# Side-chain replacements in a minibinder for a DUF952 protein

The target is a DUF952 domain-containing protein from the Terrabacteria group.

Target sequence: MKILHICAKDDWQQATARGEYLADSLENEGFIHCSRSEQVEKVANSFYVGLPGLVLLHIDADRLTAEVKWEAADGDEFPHIYGPINLDAVVEIEEFEPGEDGLFKYPS

Starting binder sequence: LPRLSREELERKAEQRVRDMAMTVVLMGDYDNEEEYFYNIARLLRENSDDPEERREILRLGSKRVPQEFKEFAEELMREYPEFLDQ

Here is the predicted structure of the unmutated complex.
């Protein structure tokens, strides 16, 4: 099953050099925020408005060494990764830029 | 937790408040406003053991967050500062 993670391109580059992906939310909250493809546009436009230099990490959840929990949020369920993302679980890196109005489009 | 340098504080504030806002706004129970304040304060304690630094992180980092979160953050700082002092 594929899930998506929004991050700065620079953070992904640091992860490739380090050998695993770590997010600040792991230290602070215990998990990494992820989304289904249908959830990404709303998340991006709620929390990332106008922010350039992002990528979407496409993650094969079956390849993750860390536990994935689907947790209730906003009348829906969101995937959370409770540990580092092993790099071989990331199957695609997609550039993710806002439009001129600062809003993202991600048709599902 | 050691006090962040000014540059580190500014860089981290936006990232960390975004993560807080996602957790609070998406996962929060809207029936209990005090639960929002408790969760924001708890997450800030993970970032700083200095109450003034916690306030600064929240203030600096709330630029790219939903209006709902901005209102909770403003109310927390103004009306219920005791949550930030723990």
């Amino acid at each position: 099953m594929k899930i998506l993670h929004i991050c700065a391109k620079d953070d992904w580059q640091q992860a490739t050099a380090r050998g695993e992906y770590l997010a600040d939310s792991l230290e602070n909250e215990g998990f990494i925020h992820c989304s289904r493809s249908e959830q990404v546009e709303k998340v991006a436009n709620s929390f990332y408005v106008g922010l350039p230099g992002l990528v979407l990490l496409h993650i094969d959840a079956d390849r993750l060494t860390a536990e994935v929990k689907w947790e209730a949020a906003d009348g829906d369920e969101f995937p959370h990764i409770y540990g580092p993302i092993n790099l071989d679980a990331v199957v695609e890196i997609e550039e993710f830029e806002p439009g001129e109005d600062g809003l993202f489009k991600y048709p599902s | 937790l050691p006090r962040l340098s000014r540059e580190e504080l500014e860089r981290k504030a936006e990232q960390r408040v975004r993560d807080m806002a996602m957790t609070v706004v998406l996962m929060g129970d809207y029936d209990n406003e005090e639960e929002y304040f408790y969760n924001i304060a708890r997450l800030l304690r993970e970032n700083s053991d200095d109450p003034e630094e916690r306030r600064e992180i929240l203030r600096l980092g709330s630029k790219r967050v939903p209006q709902e979160f901005k209102e909770f953050a403003e109310e927390l700082m103004r009306e219920y500062p005791e949550f930030l002092d723990q």

Every structure and binding effect described here is a computational prediction, not a measurement.

## T23L

Q: Is the T23L mutant predicted to bind better than the starting design, worse, or the same?

A: Far worse. In helix 1 of the binder, T23 hydrogen-bonds to target E29. Leucine has no hydroxyl to offer that carboxylate, which may explain why the mutant cannot be placed reliably on the target. The starting design remains the incumbent, the best so far.

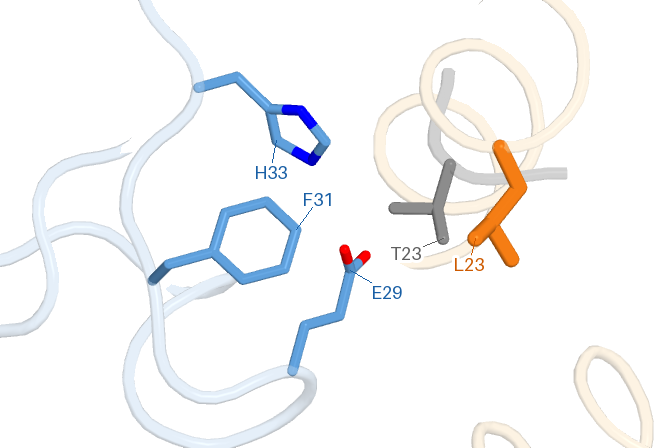
T23L overlaid on the earlier pose, with the old side chain gray, the new one orange, and target E29, F31 and H33 blue. Throughout, dashed lines are the polar contacts of just the one model drawn; the text goes by what most predictions agree on, which may be fewer bonds.

## R18Y

Q: How is predicted binding affected by R18Y?

A: Very negatively. Binder R18, in helix 1, lies against target F47 and Y48 and hydrogen-bonds to the F47 backbone. With tyrosine, no convincing complex emerges. A rigid ring probably cannot reproduce arginine's flexible reach to that backbone.

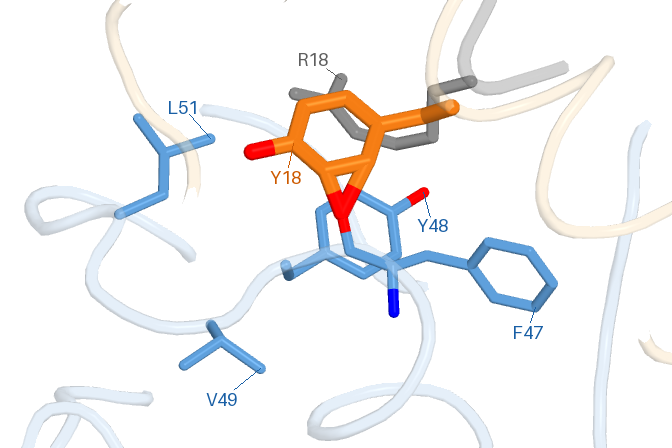
R18Y beside target F47, Y48, V49 and L51.

## E52A

Q: If the E52A mutant were built, would it be expected to beat the incumbent at binding?

A: Most likely, yes. Neither glutamate nor alanine at this helix 3 position keeps contact with the target. Elsewhere, binder D19 gains a backbone hydrogen bond with target H33, and binder M27 leaves target E71, but these shifts do not clearly explain the gain. E52A is carried forward.

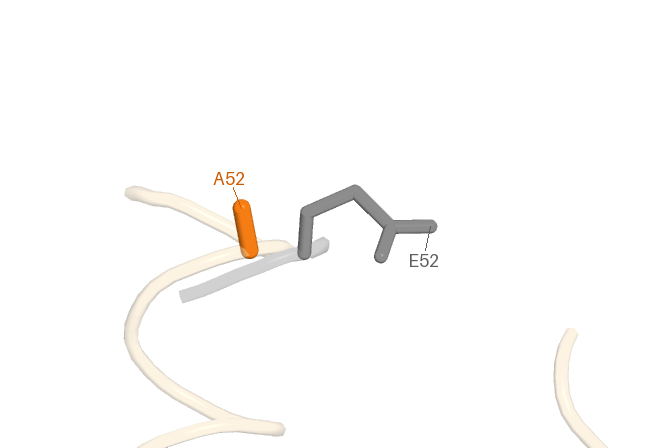
E52A, with no target residue near enough to be drawn.

## L26Y

Q: Is the L26Y mutant a weaker or stronger partner for the target?

A: Weaker, by prediction. Binder L26, in helix 1, rests against target F47, D74 and F78 and shares a backbone hydrogen bond with D74. Tyrosine keeps all of this and also reaches target V43. The added contact does not pay off, perhaps because a large ring with a polar tip suits this aromatic patch less well than leucine.

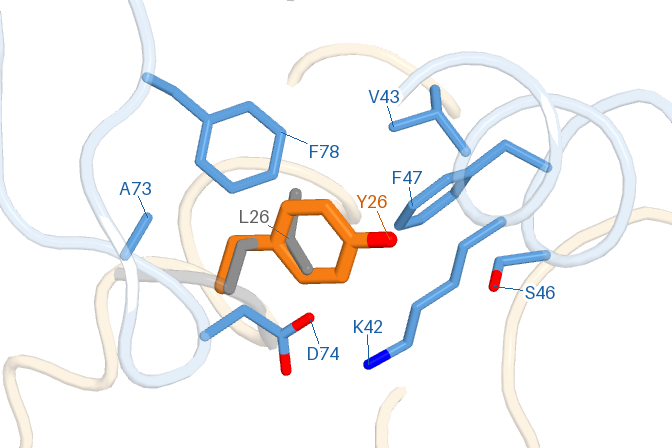
L26Y among target residues including V43, F47, D74 and F78.

## L26K

Q: Does L26K make modelled binding better, worse, or the same?

A: Much worse. Lysine puts a charge where the binder's leucine meets the rings of target F47 and F78, and the mutant finds no dependable placement. Together with the tyrosine result, this suggests that the site prefers a fully nonpolar side chain.

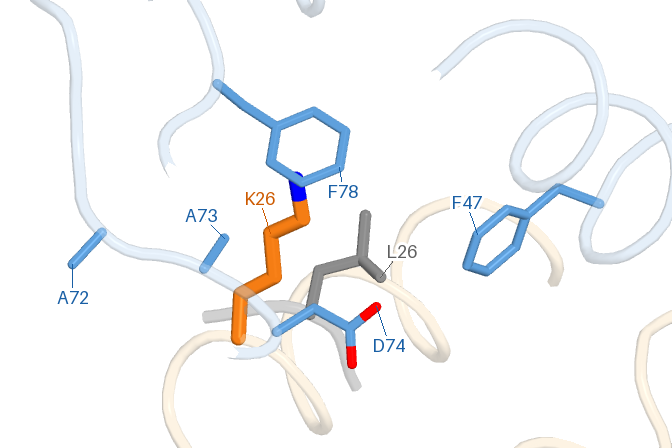
L26K overlaid on the earlier pose, near target F47, D74 and F78.

## R16W

Q: How does R16W affect computed binding?

A: Very positively. Binder R16, in helix 1, only grazes target D24, whereas tryptophan lies against it and forms a hydrogen bond. The indole's broad face and NH donor plausibly suit this polar surface.

Other contacts shift too. Binder R11 gains a salt bridge to target D11, and binder Y36 and N39 settle against target E29 and N28, respectively. Binder L43 loses its contact with target E29, and binder N47 its hydrogen bond to target N28. R16W joins E52A in the incumbent.

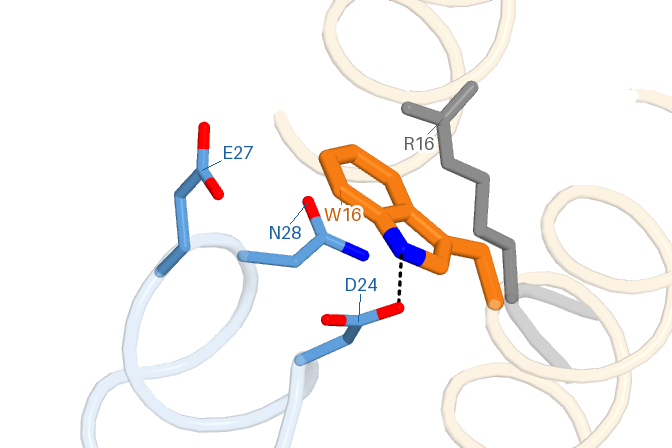
R16W beside target D24, E27 and N28.

## M27F

Q: Assuming the M27F mutant were built, would it outdo the incumbent at binding?

A: Probably not; it is predicted to fall far short. Binder M27, in helix 1, touches target A73 and H80. With phenylalanine, the arrangement of the complex becomes uncertain. The ring may be too wide and stiff for a space that methionine can bend into.

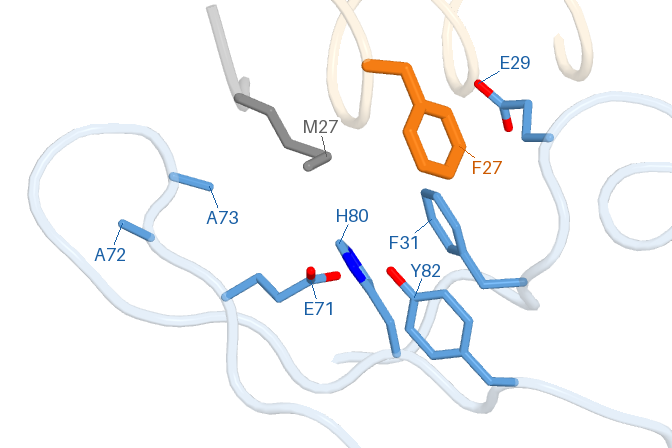
M27F overlaid on the earlier pose, near target F31, A73 and H80.

## Q15K+W16F

Q: Does Q15K+W16F make a weaker or stronger partner for the target?

A: Far weaker, the prediction suggests. Binder Q15, in helix 1, only brushes target D11 and D24, while its neighbour W16 hydrogen-bonds to D24. The mutant has no reliable bound position. Phenylalanine's lack of a donor is a plausible cause, but the lysine's effect cannot be separated from it.

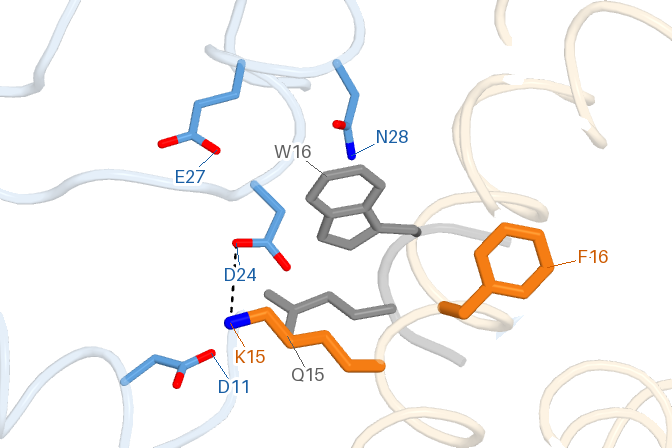
Q15K+W16F beside target D11, D24, E27 and N28.

## W16Y+L58A

Q: Is W16Y+L58A expected to bind better than the incumbent, worse, or the same?

A: Far worse. No credible complex forms. Tyrosine can donate a hydrogen bond, but its hydroxyl may be misplaced for target D24 compared with the NH of binder W16. Binder L58, in helix 3, has no lasting target contact, though shortening it could loosen the binder's own fold. Either replacement could be responsible.

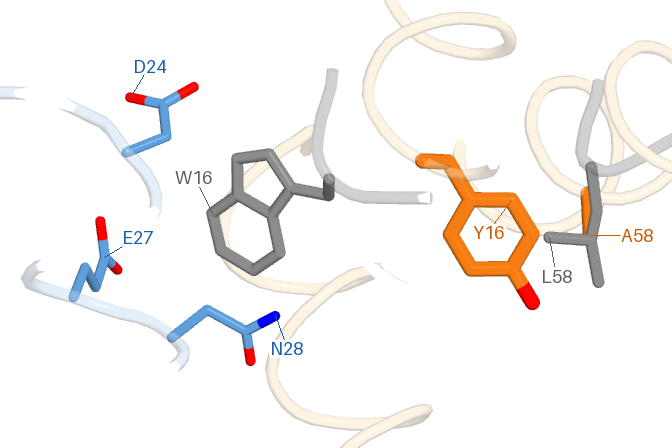
W16Y+L58A overlaid on the earlier pose, with target D24, E27 and N28.

## M27L+E33A

Q: How is modelled binding affected by M27L+E33A?

A: Positively. At binder position 27, leucine keeps methionine's contact with target H80 and exchanges target A73 for F31. A compact aliphatic group may sit well against those rings. Binder position 33, in helix 2, has no steady target contact before or after.

Binder Y36 also gains a hydrogen bond to target E29 and contact with N28, while binder D19 stops resting against target S25 and H33. Neither replacement can be credited alone, and both join R16W and E52A in the incumbent.

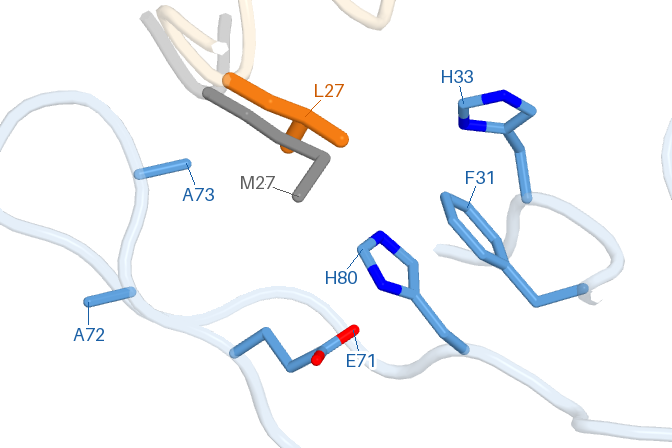
M27L among target residues including F31, A73 and H80.

## K12R+L26V

Q: If built, would K12R+L26V beat the incumbent at binding?

A: Probably not; its computed binding falls far short. In helix 1, binder R12 keeps lysine's salt bridge to target D24 and adds another to E27. Binder V26, however, touches target F47 without reaching F78 as leucine does.

Binder R11, Q15 and D19 gain contacts, but the hydrogen bonds from binder W16 to target D24 and from binder Y36 to target E29 disappear. Extra salt bridges apparently cannot offset these losses and a less filled aromatic patch, although neither replacement is tested alone.

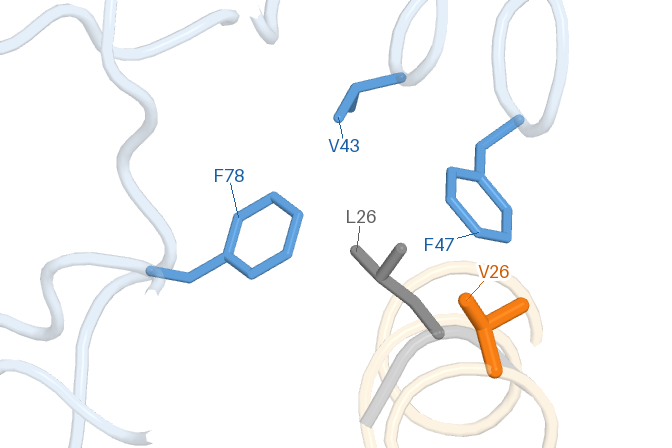
L26V beside target V43, F47 and F78.

## L27H+V65H

Q: Is the L27H+V65H mutant a weaker or stronger partner?

A: Weaker, as modelled. Binder H27 gives up leucine's contact with target F31, lies against A73, F78 and H80, and hydrogen-bonds to H80 and the A72 backbone. In a binder loop, V65 scarcely meets target S46, whereas H65 rests on target F47.

Meanwhile, binder Y36 loses its hydrogen bond to target E29 and its contact with N28. Burying polar rings may cost more than the new bonds return, but the blame cannot be assigned to either histidine.

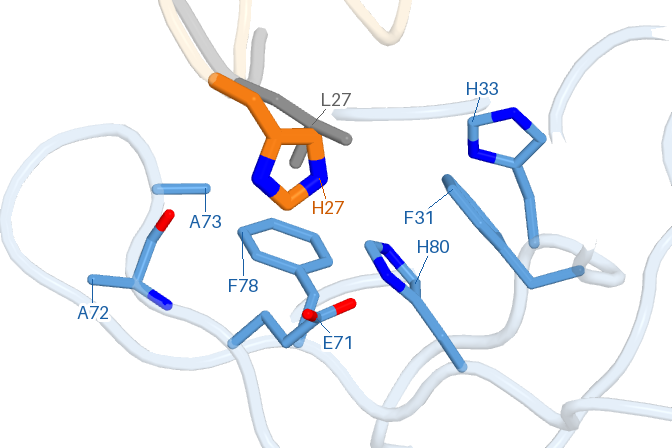
L27H among target residues including F31, A72, F78 and H80.

## M22Y+Y36R

Q: Is M22Y+Y36R better than the incumbent, worse, or the same for predicted binding?

A: About the same. In helix 1, binder Y22 keeps methionine's contacts with target H33 and F47, adds F31 and H80, and hydrogen-bonds to H80. In helix 2, binder R36 swaps tyrosine's hydrogen bond to target E29 for a salt bridge and loses touch with N28. Both replacements may be neutral, or their effects may cancel. The incumbent stays.

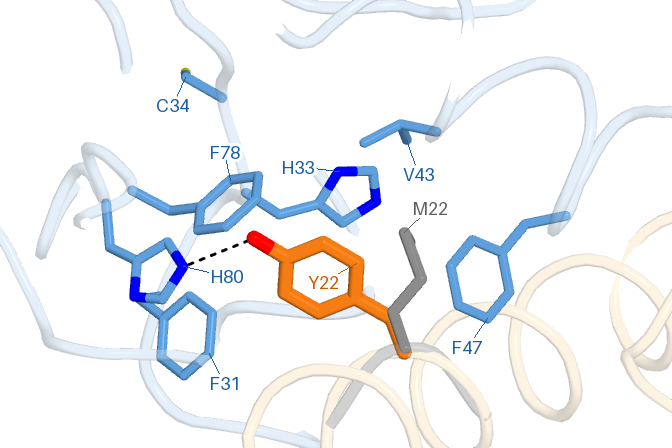
M22Y among target residues including F31, H33, F47 and H80.

## D19R

Q: How does D19R affect expected binding?

A: Very negatively. Binder D19, in helix 1, sits near the like charge of target E29, so a positive residue looks attractive on paper. Yet arginine leaves the binder without a trustworthy placement. The contacts do not explain this, though the position may lack room for a longer side chain.

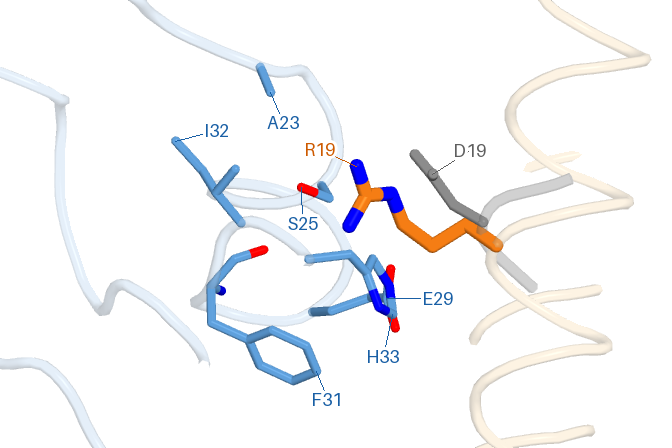
D19R overlaid on the earlier pose, near target S25, E29 and H33.

## R18W

Q: Assuming R18W were built, would it bind better than the incumbent?

A: Probably not; it is predicted to trail far behind. Tryptophan replaces the binder arginine that lies along target F47 and Y48 and bonds to the F47 backbone, and no well-defined complex results. As with tyrosine, an aromatic ring seems a poor substitute for a long, flexible donor.

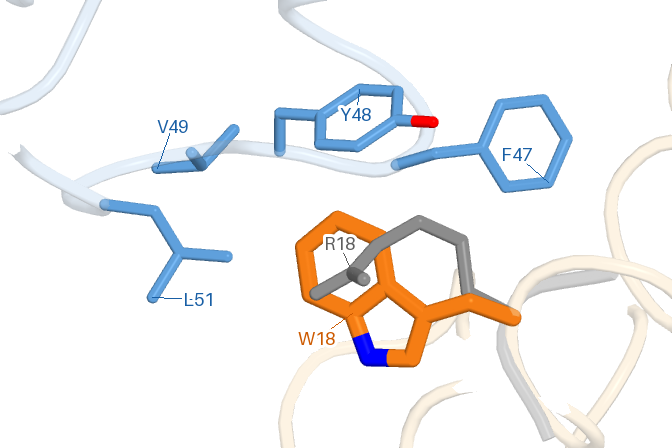
R18W beside target F47, Y48, V49 and L51.

## D19Q+P66W

Q: Is D19Q+P66W a weaker or stronger partner for the target?

A: Much weaker, according to the prediction. Glutamine removes the binder's negative charge near target E29, and tryptophan replaces a binder loop proline that leans on target F47. The mutant cannot be positioned with confidence. Glutamine, like arginine, may be too long, or losing proline may reshape the loop.

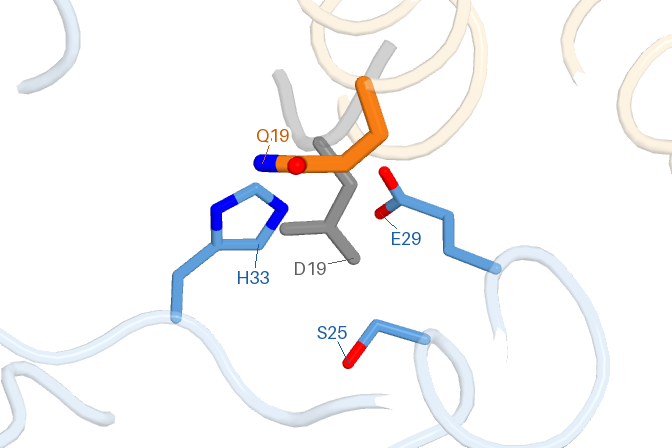
D19Q overlaid on the earlier pose, near target S25, E29 and H33.

## The final design and what the target wants

The best design overall carries R16W+M27L+E33A+E52A. Its predicted binding is far better than that of the starting design, and its interface is modelled with confidence.

Final binder sequence: LPRLSREELERKAEQWVRDMAMTVVLLGDYDNAEEYFYNIARLLRENSDDPAERREILRLGSKRVPQEFKEFAEELMREYPEFLDQ

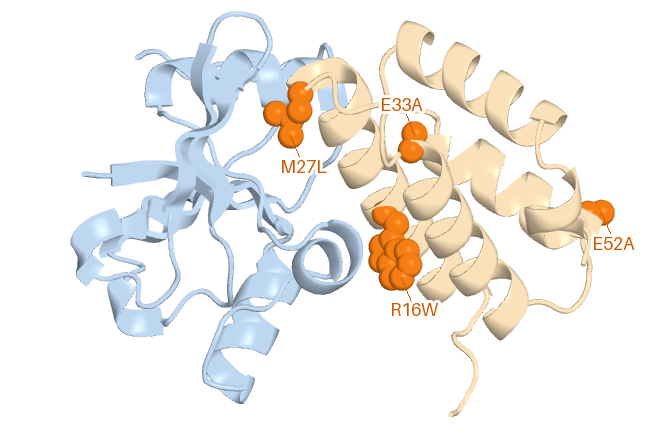
The final complex, with the target pale blue, the binder pale orange, and side chains that differ from the start as orange spheres.

The predictions favor a binder whose first helix lays nonpolar side chains against the target's rings. Binder A21, M22 and L26 gather around target F47, with L26 extending to target F78, while binder L27 meets target F31 and H80. Leucine fares best at binder position 26, and leucine or methionine at 27. Tyrosine at 22 is tolerated, at least alongside Y36R.

Around this core, the predictions favor well-placed hydrogen bond donors: binder W16 for target D24, binder R18 for the target's F47 backbone, and binder T23 and Y36 for target E29. Binder K12 adds a salt bridge to target D24. From the loop, binder R64 meets target V49 and L51, and binder P66 meets target F47.

The replacements to avoid, as predicted, are aromatic rings at binder positions 18, 26 and 27, lysine at 26, leucine at 23 and arginine at 19. Smaller rings at 16 and valine at 26 also look unfavorable, though they appear only in paired replacements. Adding contacts or removing an apparent charge clash does not by itself improve predicted binding to this target.